# Nanobody variants against a short-chain dehydrogenase/reductase

The target is a short-chain dehydrogenase/reductase family protein from Pentapetalae.

Target sequence: MENNPRSSSSLPLAGRVAIVTGATRGMGREIAIHLHSLGARVTINYVSSSSKAELLVQELNDSSQPKSAIAVRADVSDPDEINNLFDQTEQEFGSKVHIVVNCAGVLDPKYPSLSETTLEDFDKTFTINTRGSFLCCKEAAKRVMRGGGGRIIMMSTSMVGGLAPGYGVYAASKAAVETMVKVLAKELKGSRITANCVAPGPVATEMFFAGKSDEMVKICLQGLVLWGGSVSQRILPRLLGFWPVMVGNGSMVKLLEPMEALLSRK

Starting nanobody, numbered sequentially along the chain: QLQLVESGGGLVQAGGSMRLSCAASGSIMYTVVGWHRQAPGKQRELVAAIVDDRTKYDDSVKGRFTISRDNTKNTVYLQMNSLKVEDTAVYYCARYSVDPNGEIQWGQGTQVTVSS

The two are predicted to dock like this:
Amino acid sequence: MENNPRSSSSLPLAGRVAIVTGATRGMGREIAIHLHSLGARVTINYVSSSSKAELLVQELNDSSQPKSAIAVRADVSDPDEINNLFDQTEQEFGSKVHIVVNCAGVLDPKYPSLSETTLEDFDKTFTINTRGSFLCCKEAAKRVMRGGGGRIIMMSTSMVGGLAPGYGVYAASKAAVETMVKVLAKELKGSRITANCVAPGPVATEMFFAGKSDEMVKICLQGLVLWGGSVSQRILPRLLGFWPVMVGNGSMVKLLEPMEALLSRK
Amino acid sequence: QLQLVESGGGLVQAGGSMRLSCAASGSIMYTVVGWHRQAPGKQRELVAAIVDDRTKYDDSVKGRFTISRDNTKNTVYLQMNSLKVEDTAVYYCARYSVDPNGEIQWGQGTQVTVSS
Repeated sequence: MENNPRSSSSLPLAGRVAIVTGATRGMGREIAIHLHSLGARVTINYVSSSSKAELLVQELNDSSQPKSAIAVRADVSDPDEINNLFDQTEQEFGSKVHIVVNCAGVLDPKYPSLSETTLEDFDKTFTINTRGSFLCCKEAAKRVMRGGGGRIIMMSTSMVGGLAPGYGVYAASKAAVETMVKVLAKELKGSRITANCVAPGPVATEMFFAGKSDEMVKICLQGLVLWGGSVSQRILPRLLGFWPVMVGNGSMVKLLEPMEALLSRK
Repeated sequence: QLQLVESGGGLVQAGGSMRLSCAASGSIMYTVVGWHRQAPGKQRELVAAIVDDRTKYDDSVKGRFTISRDNTKNTVYLQMNSLKVEDTAVYYCARYSVDPNGEIQWGQGTQVTVSS
């Protein structure tokens, strides 16, 4: 197949299909909105907040891009629900998936020490953060379009390197994700699919809640939209402040190019 | 759960100073903490935030407001100098989660009223 459909006037993600898990609040919501603003059709995944998901879908579909968003309930720790998430996305958009961003996750708001973390909290954290990410990676590796510049992005945390007290089980659950994504990136060589982690830190969190979500999301997603086919070899723009970008080989990279120039590359 | 309790608000004349405090019931170390405000008829907006030794301010308060914290007392402060009538608002303390799906933890708010 030698078709390379380019449009010099199209939005950067025109014709692409994205799944964003945990997309009804926080960074997942803003990432979904941003991908949509770049021309992607987006599946808004949720677990418990169907009204928030439906409102977001209505907001996105009321613009000049009708039928560009859908909502699908899926618990990322349930393999049948993950399968259905991909099935519904493919069915409703009539296309294979190009972009998967897993933002589903849990952090114990009590910040317990490692010795005081209960087995129940340990299991809950690993079930959502680690098993859920594994299931997303597994299905994405099977279902994301080969040769189309696909993207698999898993949310990690800067606490994997920061090792702050109160983050022990959370950071461990995300370290496991980073290792799986590094391996997956190597397994996807030649497919034109990249697999990466994004590891938000405290400054990126501050930027989100300061109302600078557009700038934060643009920086966070530069590798998602700009570099088709290449894995781990690309220098991704670094986020302003402490938002390191983990490439598929596990390296932290320094972002050296303006975001607008990276977004315009094909 | 972490509780955030603001104090120090009240009535002050324009040009005056006021210090807000936010006492947390647990550790704020290694987290992003900040102050927001909501003026009548407006949306809640960030005023200042601090993480580690880094601070950020809304442009409208730079040079007049200073955020700080004392990790040993689990307390966040907002020193407000050269107050203007436009600074009149309910001021809320916040602690942010680093998890993408995390929720902001809010205090109850304290009223600051700046009279001309």

All structures and shifts in binding described here are computed predictions, unconfirmed by measurement.

## Trial 1: K56R, N101V and E103H

In the binder's CDR3, Asn101 hydrogen-bonds to target Arg25 and Cys103, and Glu103 forms a salt bridge with that arginine. Framework Lys56 only grazes target Glu206. With all three changed, the modelled interface deteriorates, and the start remains the running best. No reliable pose emerges. Losing the amide and the negative charge in CDR3 is a plausible cause, though the changes cannot be separated.

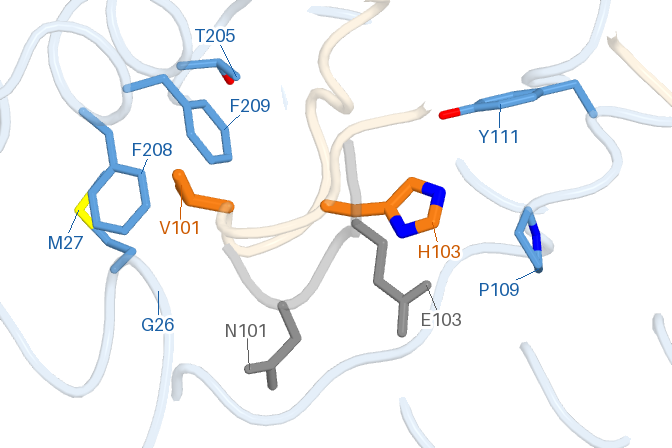
N101V and E103H, with the old binder laid onto the new pose: old side chains are gray, new ones orange, and target residues, including Met27, Pro109 and Phe209, blue. Throughout, dashed lines are the polar contacts of just the one model drawn; a bond that most other predictions lack is treated as absent in the text.

## Trial 2: V33F and P100A

Val33 in CDR1 has no stable target contact, while Pro100 in CDR3 lies against target Met27 and Met155, its backbone hydrogen-bonded to that of Met27. The modelled interface improves, and both changes are carried forward.

Ala100 keeps the proline's contacts, and Phe33 finds no partner. Elsewhere, binder Thr31 and Gln105 replace Tyr30 and Arg95 in hydrogen-bonding to target Tyr167 and Pro109, and binder Asp99 leaves target Leu107 and gains a salt bridge with Lys174. Either change might let the loops settle differently.

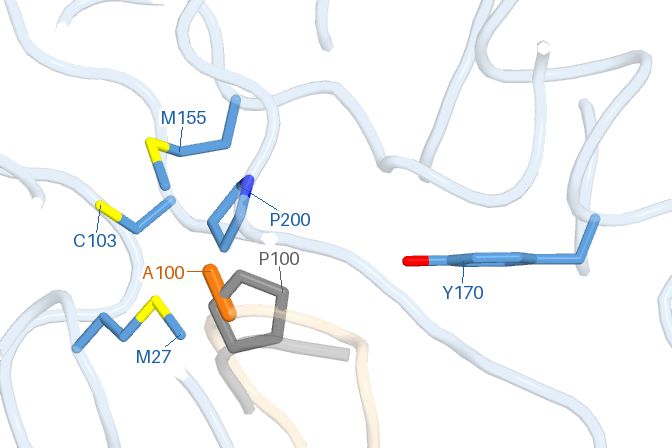
P100A beside target Met27, Met155 and Tyr170.

## Trial 3: G26S and A100E

Gly26 in CDR1 brushes target Lys110, and binder Ala100 rests on the two target methionines. Here the modelled interface deteriorates. Ser26 makes no lasting contact. Glu100 keeps the backbone bond and reaches target Tyr170 and Lys174, but gives up the methionine packing. Binder Asp99 already serves those polar partners, so a second carboxylate may simply compete with it.

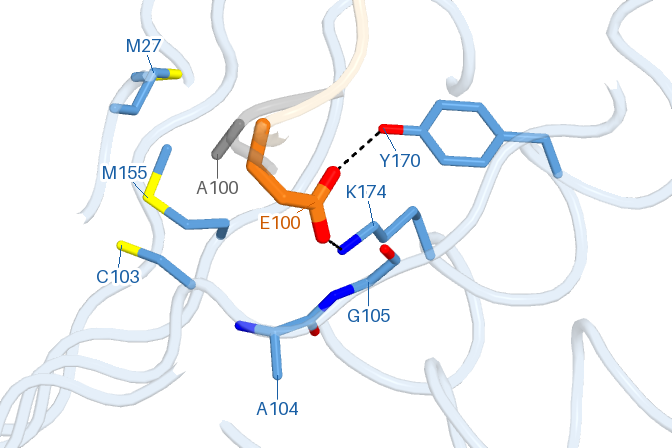
A100E with target Met27, Gly105, Tyr170 and Lys174.

## Trial 4: E103D

Glu103 in CDR3 both leans on target Arg25 and pairs with its charge. Shortening it by one methylene improves the modelled interface, and Asp103 joins the running best. The salt bridge survives, while binder Asn101 trades its hydrogen bond to Arg25 for one to the backbone of target Gly105. The shorter acid probably holds the same charge pair with less flexibility to give up.

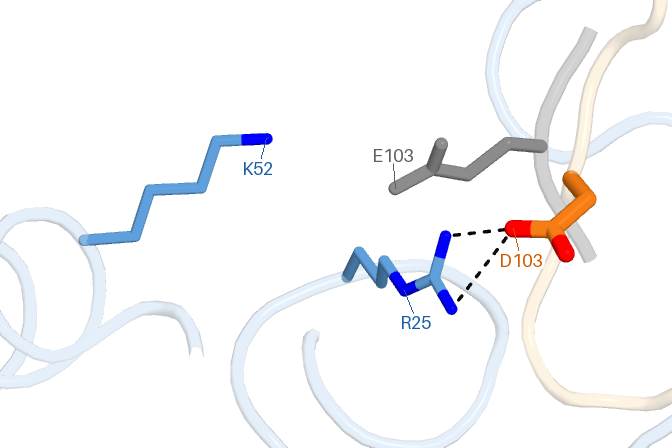
E103D near target Arg25 and Lys52.

## Trial 5: A100V

This change adds two methyl groups to CDR3 Ala100, which contacts target Met27 and Met155. The modelled interface deteriorates. Valine retains the backbone bond and both methionines, and also meets target Cys103 and Pro200, so the contacts alone do not explain the result. A branched side chain may crowd the site or strain the loop.

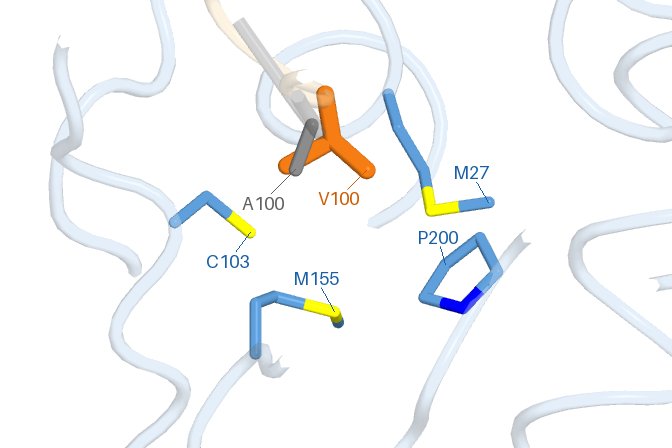
A100V among target Met27, Cys103, Met155 and Pro200.

## Trial 6: S27V and R95V

Ser27 in CDR1 sits against target Pro165, and Arg95 in CDR3 against target Tyr111. When both become valine, the modelled interface deteriorates sharply. The pose shifts, leaving Val27 just grazing Tyr111 and Val95 without a partner, and binder Thr31 loses its bond to target Tyr167. Valine probably lacks the reach that lets arginine lie against the tyrosine, although the CDR1 change may contribute too.

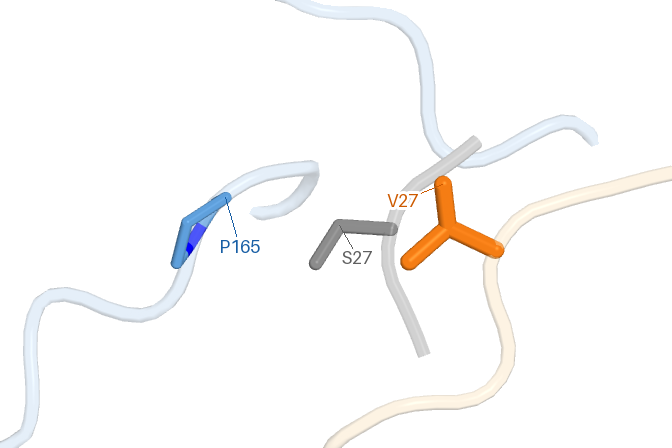
S27V with target Pro165.

## Trial 7: D52Y, A100M and D103Y

Asp52 in CDR2 has no regular partner; in CDR3, Ala100 touches target Met27 and Met155, and Asp103 pairs with target Arg25. Enlarging all three makes the modelled interface deteriorate severely.

The binder moves. Met100 keeps Met27 but leaves Met155 for target residues including Thr205, Phe208 and Met216. Tyr52 skims target Pro202 and Leu262, and Tyr103 offers nothing in place of the salt bridge. Added bulk and the missing charge pair are both likely costs.

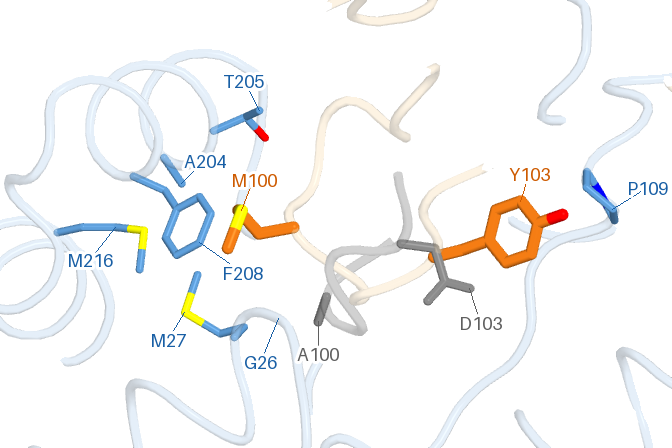
A100M and D103Y with target Met27, Pro109, Thr205, Phe208 and Met216.

## Trial 8: V51Y

Val51 in CDR2 makes a nonpolar contact with target Pro202. With tyrosine there, the modelled interface deteriorates. The new residue still meets Pro202, but the pose shifts and CDR1 exchanges contacts, losing among others the bond from Thr31 to target Tyr167. Making room for the ring seems to displace the binder.

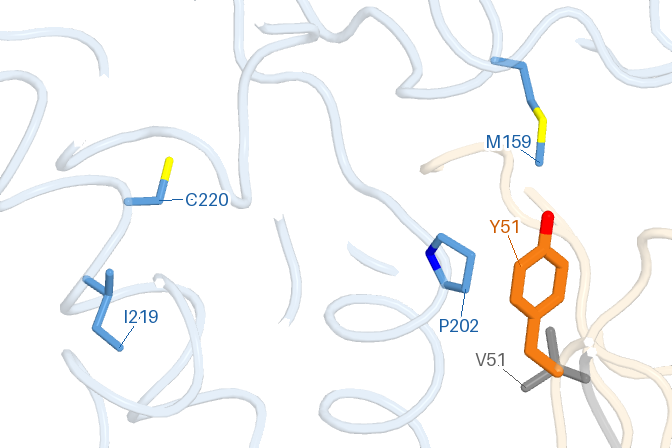
V51Y with target Met159, Pro202, Ile219 and Cys220.

## Trial 9: V51L and D99P

Binder Val51 rests on target Pro202. Asp99 in CDR3 lies against target Gly105, hydrogen-bonds to Tyr170 and forms a salt bridge with Lys174. The result is a large deterioration of the modelled interface, with no dependable pose. Proline can make neither polar interaction and also restricts the backbone, so it is the likelier cause, though leucine may add to the damage.

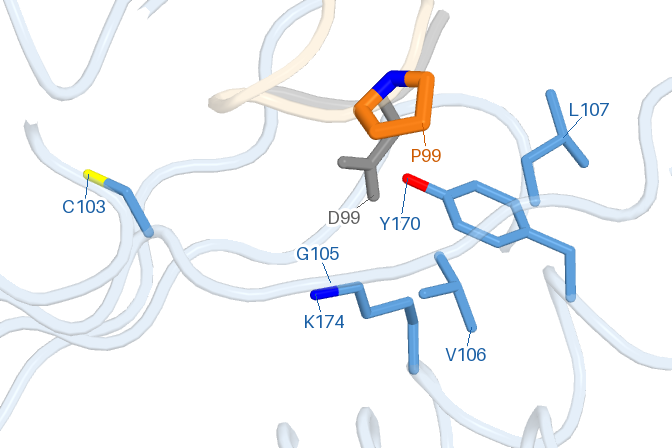
D99P with target Gly105, Tyr170 and Lys174.

## Trial 10: Y96L

Tyr96 in CDR3 only brushes target Tyr111 in the running best, although it lies against target Phe209 in the starting model. On this single change the modelled interface deteriorates greatly, and the binder can no longer be placed with confidence. So light a contact does not explain so large an effect. The aromatic ring may support the shape of CDR3 or cover the surface near Phe209.

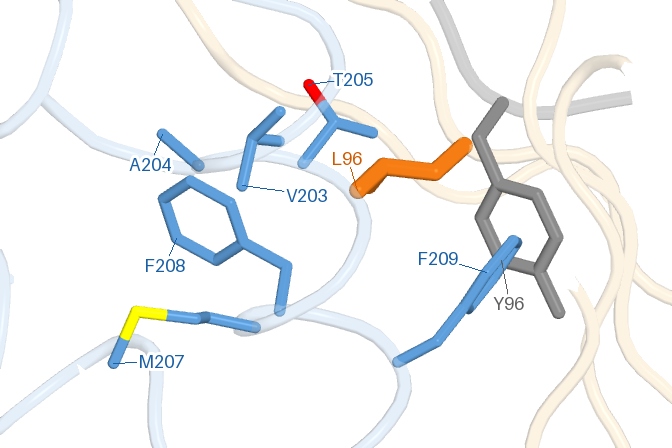
Y96L with target Thr205, Met207, Phe208 and Phe209.

## Trial 11: Y30T, V32P and R54N

In CDR1, Tyr30 contacts target Met159 and Ala164, and Val32 contacts target Pro202. Arg54 in CDR2 has no steady partner at this stage. The modelled interface improves, and all three changes enter the running best.

Thr30 keeps Ala164, while binder Val98 takes over Met159. Pro32 spans target Pro202 and Thr205, and Asn54 lightly touches target Glu206. A smaller residue at 30 and a stiffer backbone at 32 may seat CDR1 more snugly, but no one change can take the credit.

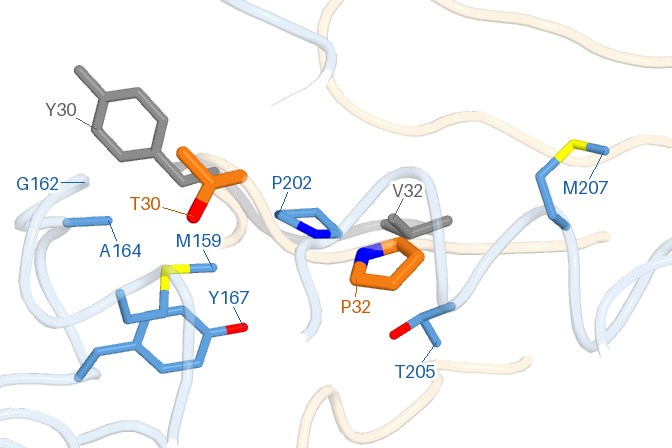
Y30T and V32P with target Met159, Ala164, Pro202 and Thr205.

## Trial 12: A49R and N101G

Ala49 in CDR2 now makes no consistent contact, and Asn101 in CDR3 hydrogen-bonds to the backbone of target Gly105. With this pair of changes the modelled interface deteriorates. Arg49 gains a salt bridge with target Glu206, and Gly101 bonds through its backbone to target Arg25 and Cys103, but binder Asp103 loses its salt bridge to Arg25. Glycine may loosen the loop at a cost that the new charge pair cannot repay.

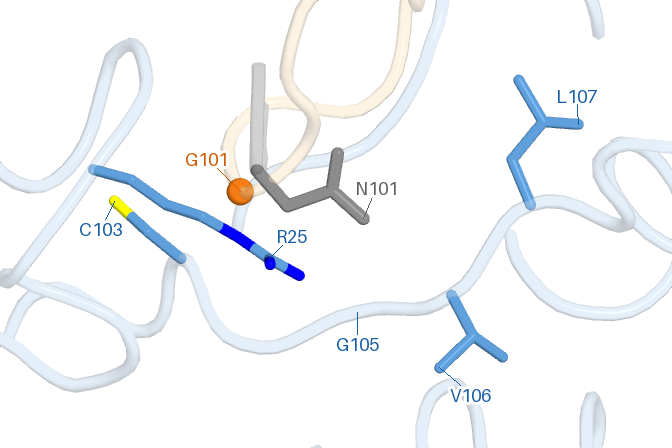
N101G with target Arg25, Cys103 and Gly105.

## Trial 13: T31L, R95K and N101K

Thr31 in CDR1 hydrogen-bonds to target Tyr167; in CDR3, Arg95 leans on target Tyr111 and Asn101 bonds to target Gly105. The modelled interface deteriorates steeply, leaving no trustworthy pose to inspect. Leucine lacks the threonine hydroxyl, and Lys101 would bring positive charge near target Arg25. Either could matter, as could losing the flat guanidinium group at 95.

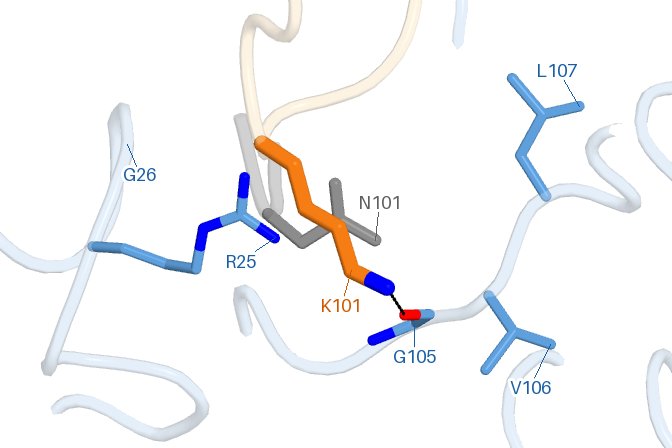
N101K with target Arg25, Gly105 and Leu107.

## Trial 14: Y96Q, D99S and G102D

All three positions lie in CDR3: Tyr96 now rests on target Phe209, Asp99 engages target Tyr170 and Lys174, and Gly102 skims target Gly26. The modelled interface deteriorates heavily, and the placement becomes uncertain. Serine cannot replace the salt bridge, nor glutamine the aromatic ring, and a side chain at 102 may disturb the turn of the loop.

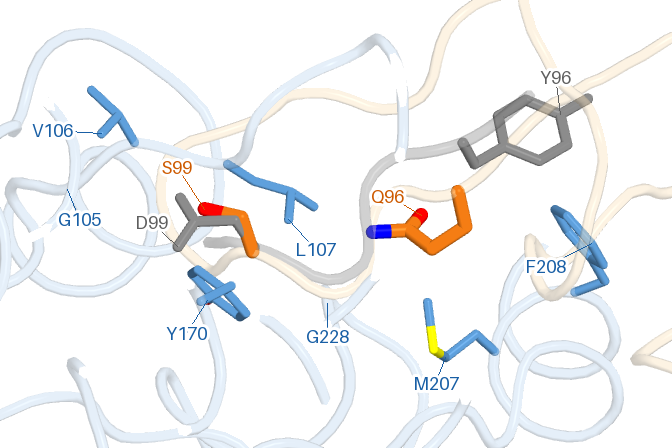
D99S and Y96Q with target Gly105, Tyr170, Met207 and Phe208.

## Trial 15: K56T, D99G and G102A

Framework Lys56 and CDR3 Gly102 make glancing contacts with target Ala210 and Gly26, respectively, while binder Asp99 holds target Tyr170 and Lys174. Replacing them brings a large deterioration in the modelled interface, without a credible pose. Removal of the Asp99 carboxylate is shared with trials 9 and 14, which makes it the leading suspect, although it is never tested alone.

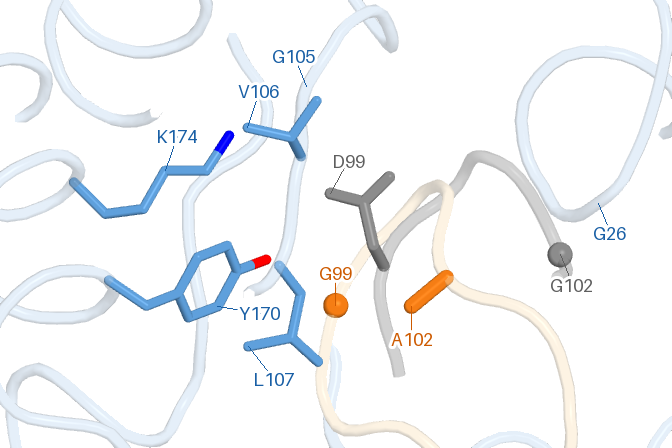
D99G and G102A with target Gly26, Tyr170 and Lys174.

## Trial 16: N54R, Y96E and A100V

Asn54 in CDR2 grazes target Glu206; in CDR3, Tyr96 contacts target Phe209, and Ala100 target Met27 and Met155. The modelled interface deteriorates, so the running best stands.

Arg54 meets target Val203, Glu96 hydrogen-bonds to the backbone of target Glu206 and Met207, and Val100 adds target Cys103. Valine is already unfavorable alone in trial 5, and exchanging an aromatic contact for a charge that must shed water may cost more.

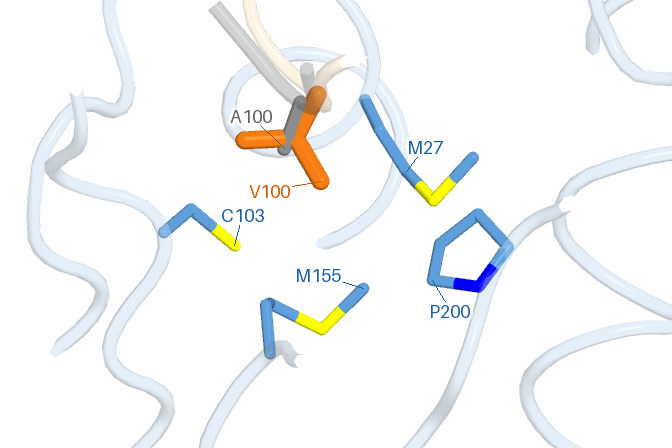
A100V with target Met27, Cys103, Met155 and Pro200.

## The overall best design

The design from trial 11 ranks highest, carrying Y30T, V32P, V33F, R54N, P100A and E103D. Its modelled interface is greatly improved over the start and is predicted with confidence.

Final sequence: QLQLVESGGGLVQAGGSMRLSCAASGSIMTTPFGWHRQAPGKQRELVAAIVDDNTKYDDSVKGRFTISRDNTKNTVYLQMNSLKVEDTAVYYCARYSVDANGDIQWGQGTQVTVSS

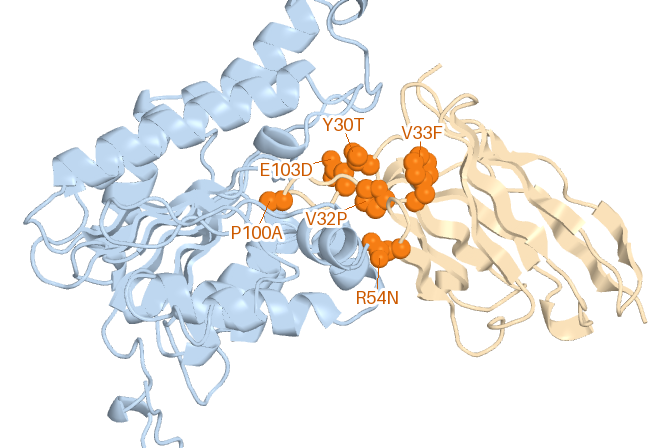
The whole final complex, with the target pale blue, the binder pale orange and side chains that differ from the start as orange spheres.

## What this target wants from a binder

The predictions favor an interface carried by CDR3. At its center are an aspartate at 99 for target Tyr170 and Lys174, and a small residue at 100, best alanine among those tried, against target Met27 and Met155. Binder Asn101 adds a hydrogen bond to the target backbone, and at 103 aspartate suits target Arg25 better than glutamate does. Binder Arg95 and an aromatic Tyr96 flank the loop against target Tyr111 and Phe209, while Val98 covers target Met159, Tyr167 and Pro202.

At the other contacts the models favor compact side chains: binder Thr30 by target Ala164, Thr31 bonding to target Tyr167, and Pro32 and Val51 around target Pro202. They disfavor bulk at binder positions 51 and 100, loss of the ring at 96, and removal of the acids at 99 and 103. Single changes support the size preferences at 51, 100 and 103 and the tyrosine at 96; the rest is inferred from contacts and combined changes. Extra contacts alone are a poor guide, since several variants gain them while predicted binding weakens.